# A nanobody interface on a grass BTB domain-containing protein

The nanobody covered a surface of neighbouring helices and an adjoining loop on its target, a BTB domain-containing protein from Poaceae. Alanine, leucine and proline formed a hydrophobic patch there, bordered by arginines and acidic residues. All structures and binding effects were predicted by computation, and none was measured experimentally.

Target sequence: MIPRELRTEDRMVHPSRTPTLVAVLPPDLSRHLGDLLAAGHGADVTFQVAGETFRAHRYILAARSSVFKAQFLGAMRESNVSSQAYPIRMADMEPQVFRGLLAFLYADALPDYCSSGQEDEAAAMAQHLLVAADRYGMERLKLVCEDSLCKHIDTGSVATILALAEQHNCQGLKKACFRFMIRSSSALNDVLATDGFNIYPEASTGV

Starting nanobody: DVQLQASGGGSVQAGGSLRLSCVASQNISRFLELGWYRQVPGSQRERVALIFAGMLFYAGSVEGRFTISRDNAKNSIYLQMNNLKPEDSAVYYCRARRGGAYWGQGTQVTVSS

Here is the predicted structure of the unmutated complex.
Amino acid sequence: MIPRELRTEDRMVHPSRTPTLVAVLPPDLSRHLGDLLAAGHGADVTFQVAGETFRAHRYILAARSSVFKAQFLGAMRESNVSSQAYPIRMADMEPQVFRGLLAFLYADALPDYCSSGQEDEAAAMAQHLLVAADRYGMERLKLVCEDSLCKHIDTGSVATILALAEQHNCQGLKKACFRFMIRSSSALNDVLATDGFNIYPEASTGV
Amino acid sequence: DVQLQASGGGSVQAGGSLRLSCVASQNISRFLELGWYRQVPGSQRERVALIFAGMLFYAGSVEGRFTISRDNAKNSIYLQMNNLKPEDSAVYYCRARRGGAYWGQGTQVTVSS
Repeated sequence: MIPRELRTEDRMVHPSRTPTLVAVLPPDLSRHLGDLLAAGHGADVTFQVAGETFRAHRYILAARSSVFKAQFLGAMRESNVSSQAYPIRMADMEPQVFRGLLAFLYADALPDYCSSGQEDEAAAMAQHLLVAADRYGMERLKLVCEDSLCKHIDTGSVATILALAEQHNCQGLKKACFRFMIRSSSALNDVLATDGFNIYPEASTGV
Repeated sequence: DVQLQASGGGSVQAGGSLRLSCVASQNISRFLELGWYRQVPGSQRERVALIFAGMLFYAGSVEGRFTISRDNAKNSIYLQMNNLKPEDSAVYYCRARRGGAYWGQGTQVTVSS
């Protein structure tokens, strides 16, 4: 039988001297910069991606990407004049991928690509964004994409993901692929039967 | 705490249109992400359309047919669904995210062939 005193001792709420007298809002820089991207006020560069046009801000891009920094603020002053005069064409990029890239450059976050039931679409987007992040020197985005792809490693995908990790020097993602193959003898057998798989010494000895 | 009230579902023949609405109890301009998801019984919720950082993102299965929008003055998020197909039948949920996520109750969409 539990005494009533012990019931009232269930963490008596200490009288708080400051029970949320001033509620500080969460950080809002990402939302403010996202609003700037959406409104386009002060945009000074234009991109063309598969027939779609995107307006952006050179200094924000330069602050967020070493490649854009070199392009817009580096010793290539003549190319800076040229890029203001003409749209920059983004070869081999889907508009939806470029929207994700821009959103990350401004908001330091990605939309929810990883909804359940859409794993194939999310994995494809993560692969494309990883390639773009590597291309534009965006190390944090690259690591975010690597982390996302680790969740999509299976017997059908591991060879493709490993090839991508090799091509873009993704050490963590590569290790995740090898760990998957070693932990599952059945998964390794399935992968070795897949056309186009490149056999690495570590993968061969992991059997 | 944010409350979301979704409405506008119903039954429609294939090829038809519906417009879903979601009214928020707080100013929606405070959210980094606003969106619509759907769920078929026995399956997990899937992303349909999002507004994130002022950019629009669509599931491949609905691109070109669905349009997400918002009206900040009405604290409302909309989903215009055109050329509906039987595979679009689901319970549709609106979502707002600023750190934690807030979900509306669902509204049923049924598309008959």

Residues were numbered sequentially along each chain, not by an antibody scheme. Each round made one or two swaps in the parent, the best design up to that point. Of the binder's three variable loops, CDR2 initially lay on the hydrophobic patch, CDR1 met target R31, and CDR3 joined framework residues along the target loop around D112.

## CDR2 and the other variable loops

Round 1 combined G54Y and F57M. Binder G54 had grazed target G34 and A38, while F57 had rested against target R99, G100, P111 and Y113. Computed binding went down sharply, and no reliable pose emerged. Tyrosine may have crowded the target helix, or methionine may have replaced the aromatic ring poorly; the effects could not be separated.

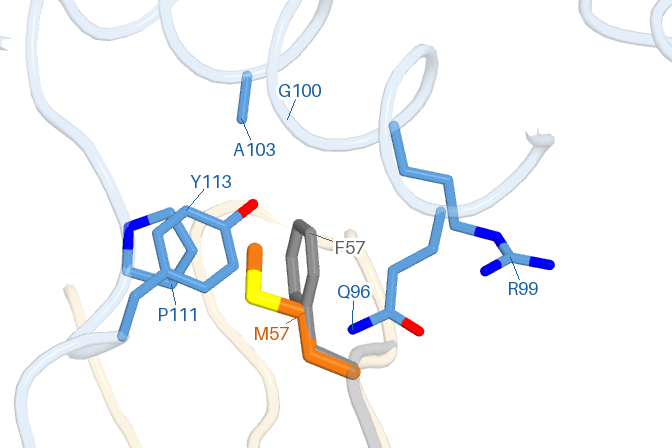
F57M laid onto the parent's pose, with the old side chain gray, the new one orange, and target Q96, R99, G100, A103, P111 and Y113 blue. These views use one predicted model apiece and draw its polar contacts as dashes; the text counts only contacts that most of the models share.

Round 2 paired I28V in CDR1 with G100R in CDR3, two binder positions without persistent target contacts. The pair was predicted to be harmless but offered no gain, so the parent was kept. Neither new side chain engaged the target, which probably explained the indifference.

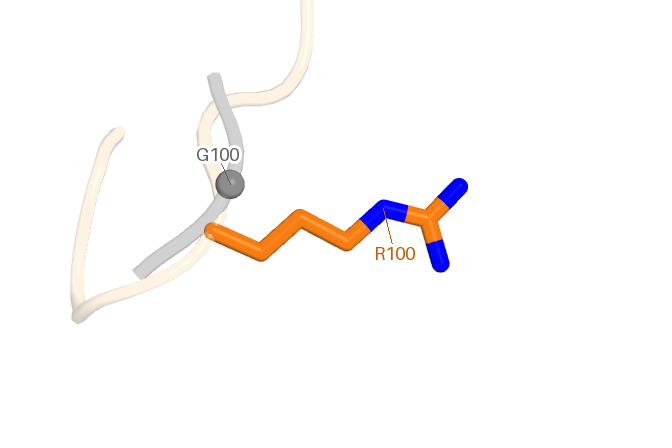
The binder swap G100R, with no target residue near enough to draw.

Round 3 tested G54P alone, at the glycine that skimmed target G34 and A38. The swap was predicted to be very harmful, leaving no dependable pose. Glycine fits tight spaces and adopts backbone angles that proline cannot, and either property may have mattered here.

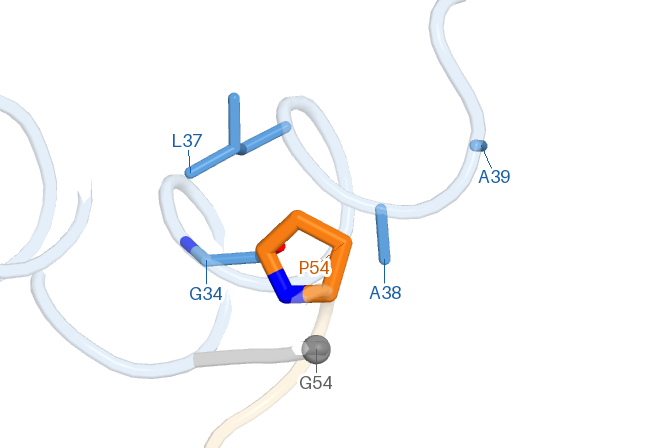
G54P laid onto the parent's pose, beside target G34, L37, A38 and A39.

In round 4, L50F accompanied G54V. Binder L50 had sat against target P111 and D112, and G54 close to target G34 and A38. Computed binding fell steeply, and the binder could not be placed with confidence. Both swaps added bulk, so crowding at either site was plausible.

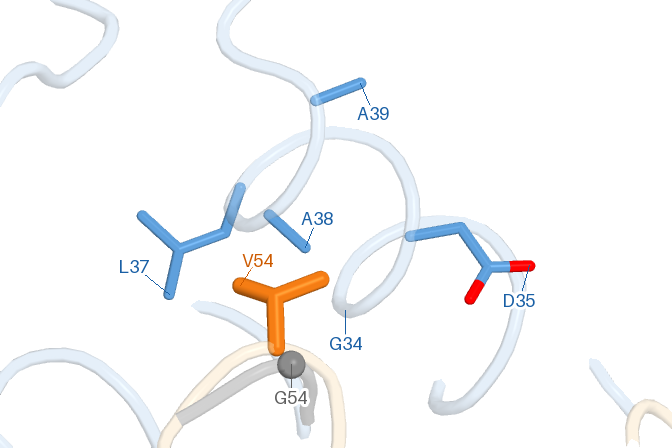
G54V laid onto the parent's pose, near target G34, D35, L37, A38 and A39.

Round 5 introduced F57E and Y58H. Binder F57 had covered target R99, G100, P111 and Y113, whereas Y58 had only brushed target Q96 and E121. A large drop in computed binding followed, with no trustworthy pose. Putting a charge where a ring had packed was probably costly despite the nearby arginine, although Y58H may have contributed.

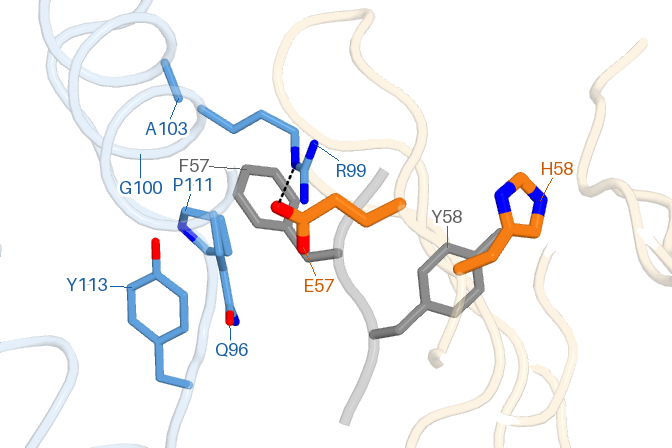
F57E and Y58H, with target Q96, R99, G100, A103, P111 and Y113.

Round 6 brought together F52P and G54Q. Binder F52 had nestled among target A103, A107, A109, L110 and P111, while G54 had lightly met target G34 and A38. The combination was predicted to be severely harmful and gave no reliable pose. Proline removed a broad hydrophobic surface and may have distorted CDR2, but the loss of glycine was another possible cause.

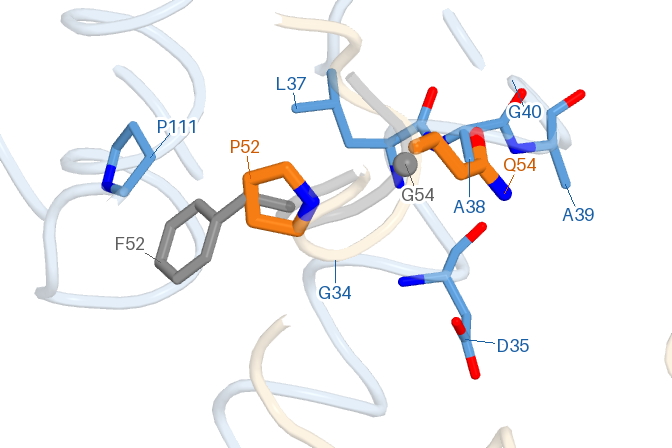
F52P and G54Q laid onto the parent's pose, with target residues including G34, L37, A38 and P111.

## CDR1 and the hydrophobic patch

Round 7 made the swap S29Q, at a CDR1 residue whose backbone was hydrogen-bonded to target R31. Computed binding held level, and the parent stayed. Glutamine kept the same bond, which did not directly involve the binder's side chain.

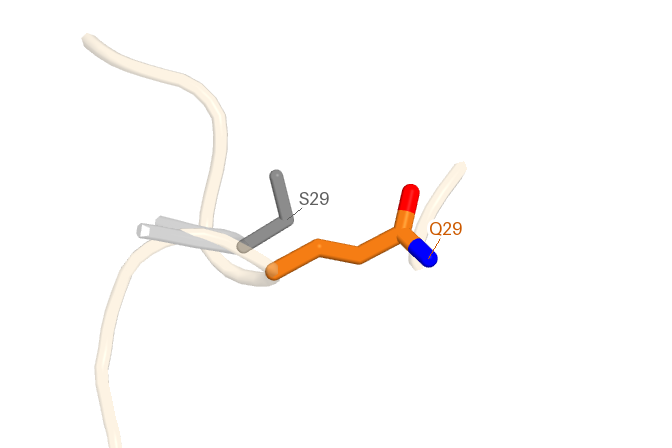
S29Q, with no target residue within drawing distance.

Round 8 examined L50Y, replacing the leucine that lay against target P111 and D112. Computed binding went far down, and no pose could be assigned confidently. Together with round 4, this suggested that the space beside the target loop suited leucine but was too tight for an aromatic ring.

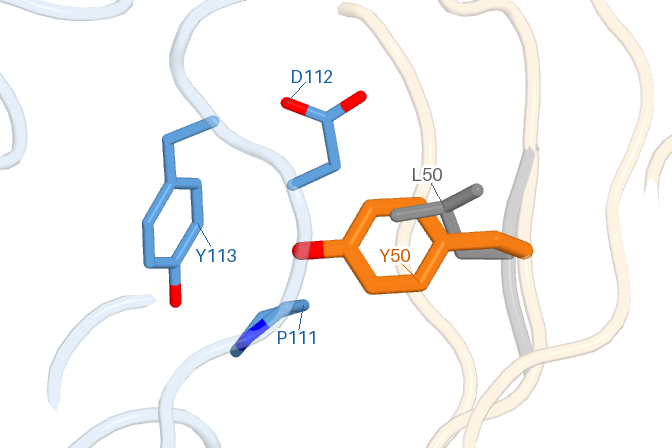
L50Y laid onto the parent's pose, beside target P111, D112 and Y113.

Round 9 introduced L32M in CDR1, where leucine had made only glancing contact with target S30, R31 and A107. The swap was predicted to be helpful, and the variant became the parent. Binder M32 settled against target S30 and R31, probably because its longer, unbranched side chain reached the helix more easily.

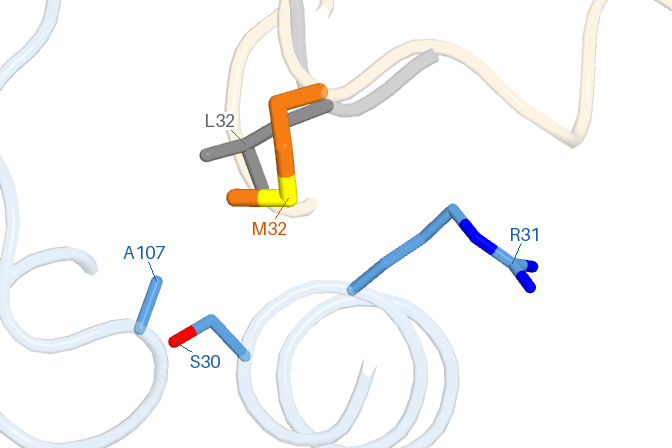
L32M, with target S30, R31 and A107.

Round 10 combined G54S and L56Q. Binder G54 had bordered target G34 and A38, and the backbone of L56 had hydrogen-bonded to target R99. The pair was predicted to be strongly harmful, with no dependable pose. Given the earlier variants at position 54, even serine may have been too much there, although L56Q was not tested separately.

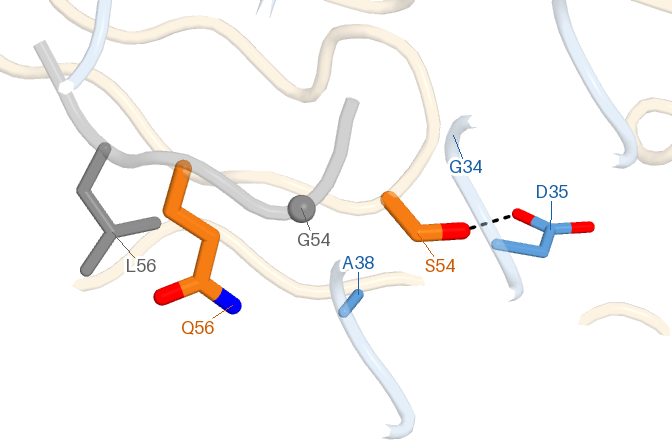
G54S and L56Q, with target G34, D35 and A38.

In round 11, M55L replaced a methionine that had leaned on the target's L37, F54 and R99. Computed binding went up, and the swap was carried forward with L32M. Leucine retained target L37 and R99 but exchanged target F54 for A103. Binder M32 also gained contact with target A107, while binder A53 traded target A103 for G34. The shorter, branched side chain may have let CDR2 sit more snugly on the helices.

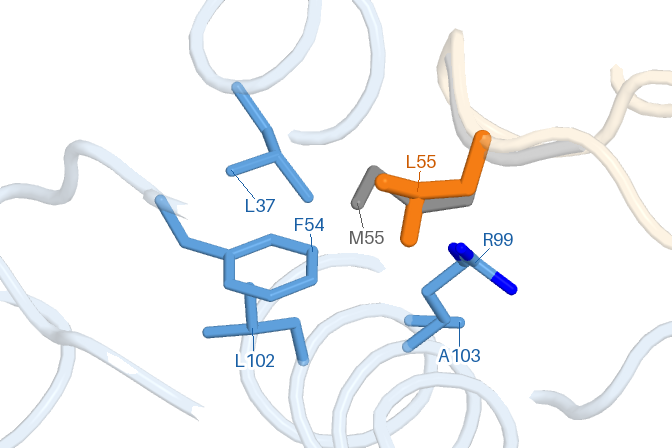
M55L among target L37, F54, R99, L102 and A103.

## The charged rim

Round 12 tested R97L in CDR3. This arginine had hydrogen-bonded to the backbone of target L110 in the starting design, but in the parent it only grazed target L110, P111 and D112. Computed binding dropped heavily, and no reliable pose remained. Such light contacts did not explain the loss; the positive charge may have offset repulsion between binder E33 and target D112.

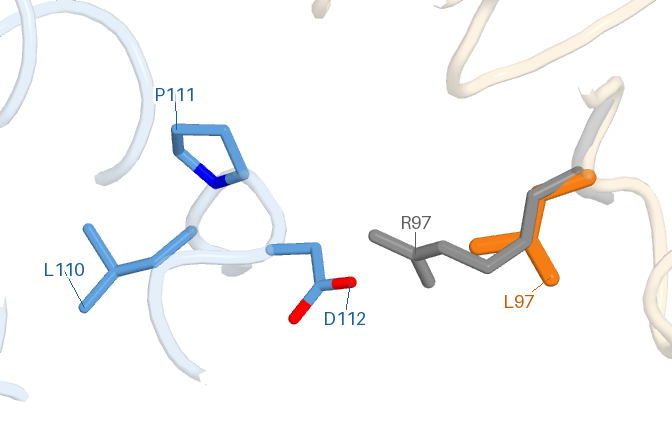
R97L laid onto the parent's pose, near target L110, P111 and D112.

Round 13 applied S29L to the serine whose backbone bonded to target R31. The swap was predicted to be very harmful. The pose shifted and L29 had no lasting target contact, while binder M32, Q44 and E46 lost interactions with target A107, S116 and Q118, respectively. Since glutamine had been tolerated in an earlier parent, this part of CDR1 may have needed a polar side chain.

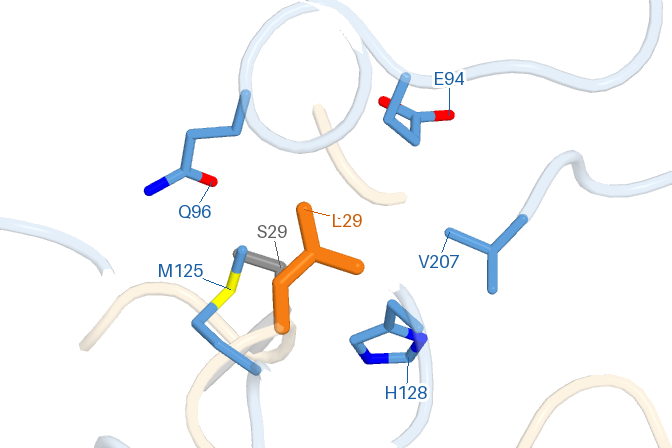
S29L, with the parent laid onto the variant's pose, near target E94, Q96, M125, H128 and V207.

Round 14 joined R30I and L56E. In the parent, binder R30 had just brushed target R31, as L56 had target R99. Computed binding rose, and both swaps passed into the parent. The new residues touched those arginines just as lightly. Binder R47 gained a hydrogen bond to the backbone of target D112, while binder M32 and A53 lost their packing against target A107 and G34, respectively. Removing a positive charge and adding a negative one near target arginines plausibly improved the charge match, but neither swap could be credited alone.

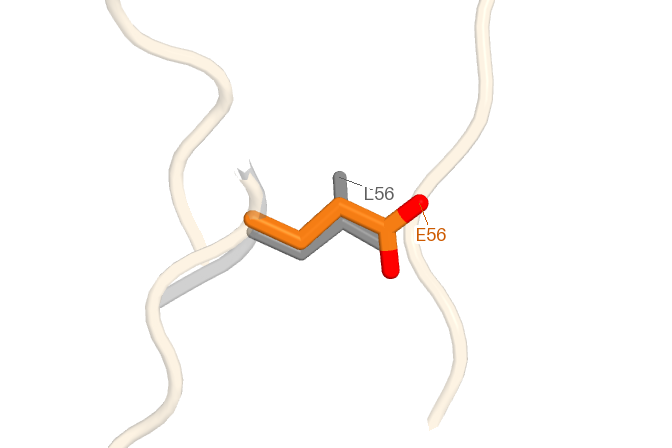
L56E, with no target residue close enough to appear.

## CDR2 beside target A109 and R99

Round 15 made the swap F52Y, adding a hydroxyl to the ring that lay among target A103, A107, A109, L110 and P111. It was predicted to be harmless, without benefit, and was not retained. Tyrosine preserved the packing and hydrogen-bonded to the backbone of target A109. Binder R47 also bonded to the backbone of target Y113, and binder A53 regained target G34. The cost of stripping water from the hydroxyl may have cancelled these gains.

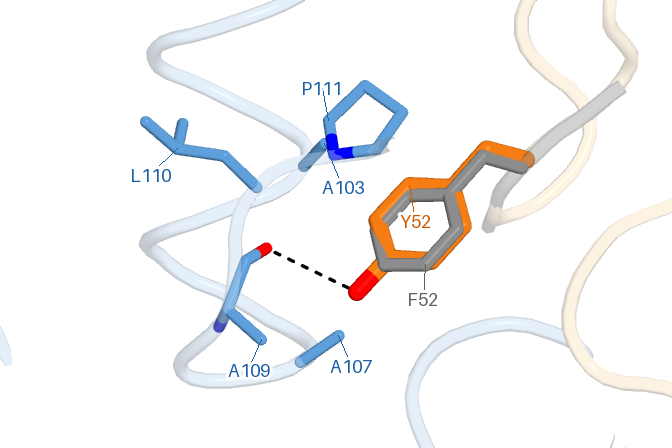
F52Y, with target A103, A107, A109, L110 and P111.

Round 16 tested E56P, at the glutamate lightly touching target R99. Computed binding was essentially unchanged, so the parent stood. Proline lay against target R99 and bonded to it through its own backbone. Binder F57 and Y58 gained contacts with target Q96, but binder R47 lost its bond to target D112. The added contacts may have merely balanced the loss of that bond and of the negative charge.

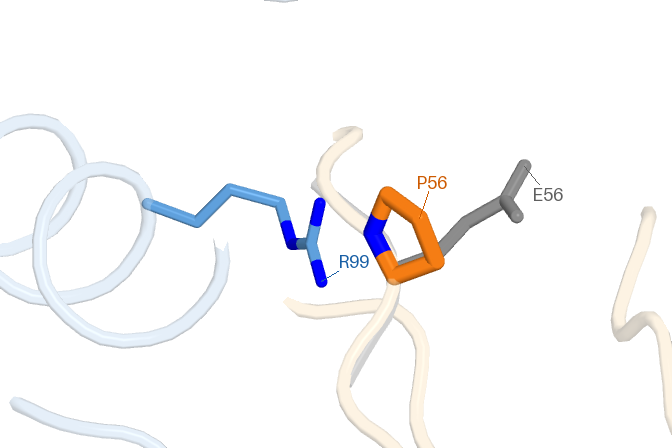
E56P beside target R99.

## The interface as a whole

The best design was the round 14 variant, carrying R30I, L32M, M55L and L56E. Its computed binding was far above that of the starting nanobody, and its interface was modelled with confidence.

Final nanobody: DVQLQASGGGSVQAGGSLRLSCVASQNISIFMELGWYRQVPGSQRERVALIFAGLEFYAGSVEGRFTISRDNAKNSIYLQMNNLKPEDSAVYYCRARRGGAYWGQGTQVTVSS

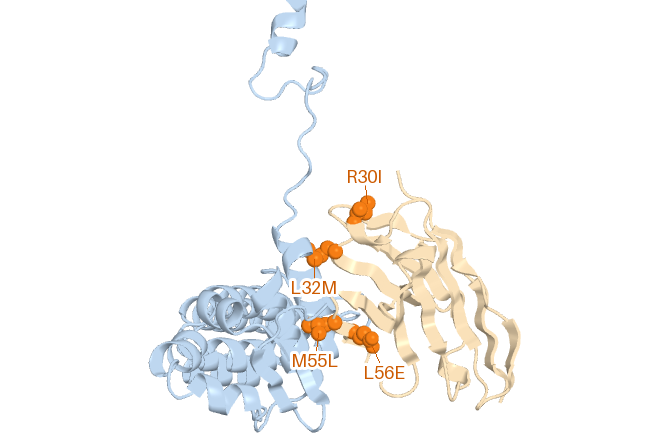
The whole final complex, with the target pale blue, the binder pale orange, and side chains that differ from the start as orange spheres.

The predictions favored a closely fitted, hydrophobic CDR2. Its packing came from leucine at binder position 50 against target P111 and D112, phenylalanine or tyrosine at 52 on the alanine-rich patch, leucine at 55 between target L37, R99 and A103, and phenylalanine at 57 against target P111 and Y113. In CDR1, they favored methionine at 32 and a polar residue at 29. Isoleucine at 30 and glutamate at 56 were favored as a pair near the target's arginines, although proline served about as well at 56.

Polar contacts completed the modelled interface. Binder E33, Y37, R47 and R95 converged on target D112, R47 also formed a salt bridge with target E121, and binder Q44, E46 and G60 met target S116, Q118 and E121, respectively. These positions were never varied, so their preferences remained untested.

The predictions favored keeping binder G54 and R97, despite their sparse contacts. Every variant lacking that glycine lost much of its computed binding, though only proline was tried alone. Tyrosine at 50 and leucine at 29 or 97 were disfavored individually, while paired swaps also cautioned against phenylalanine at 50 and against removing the aromatic rings at 52 and 57.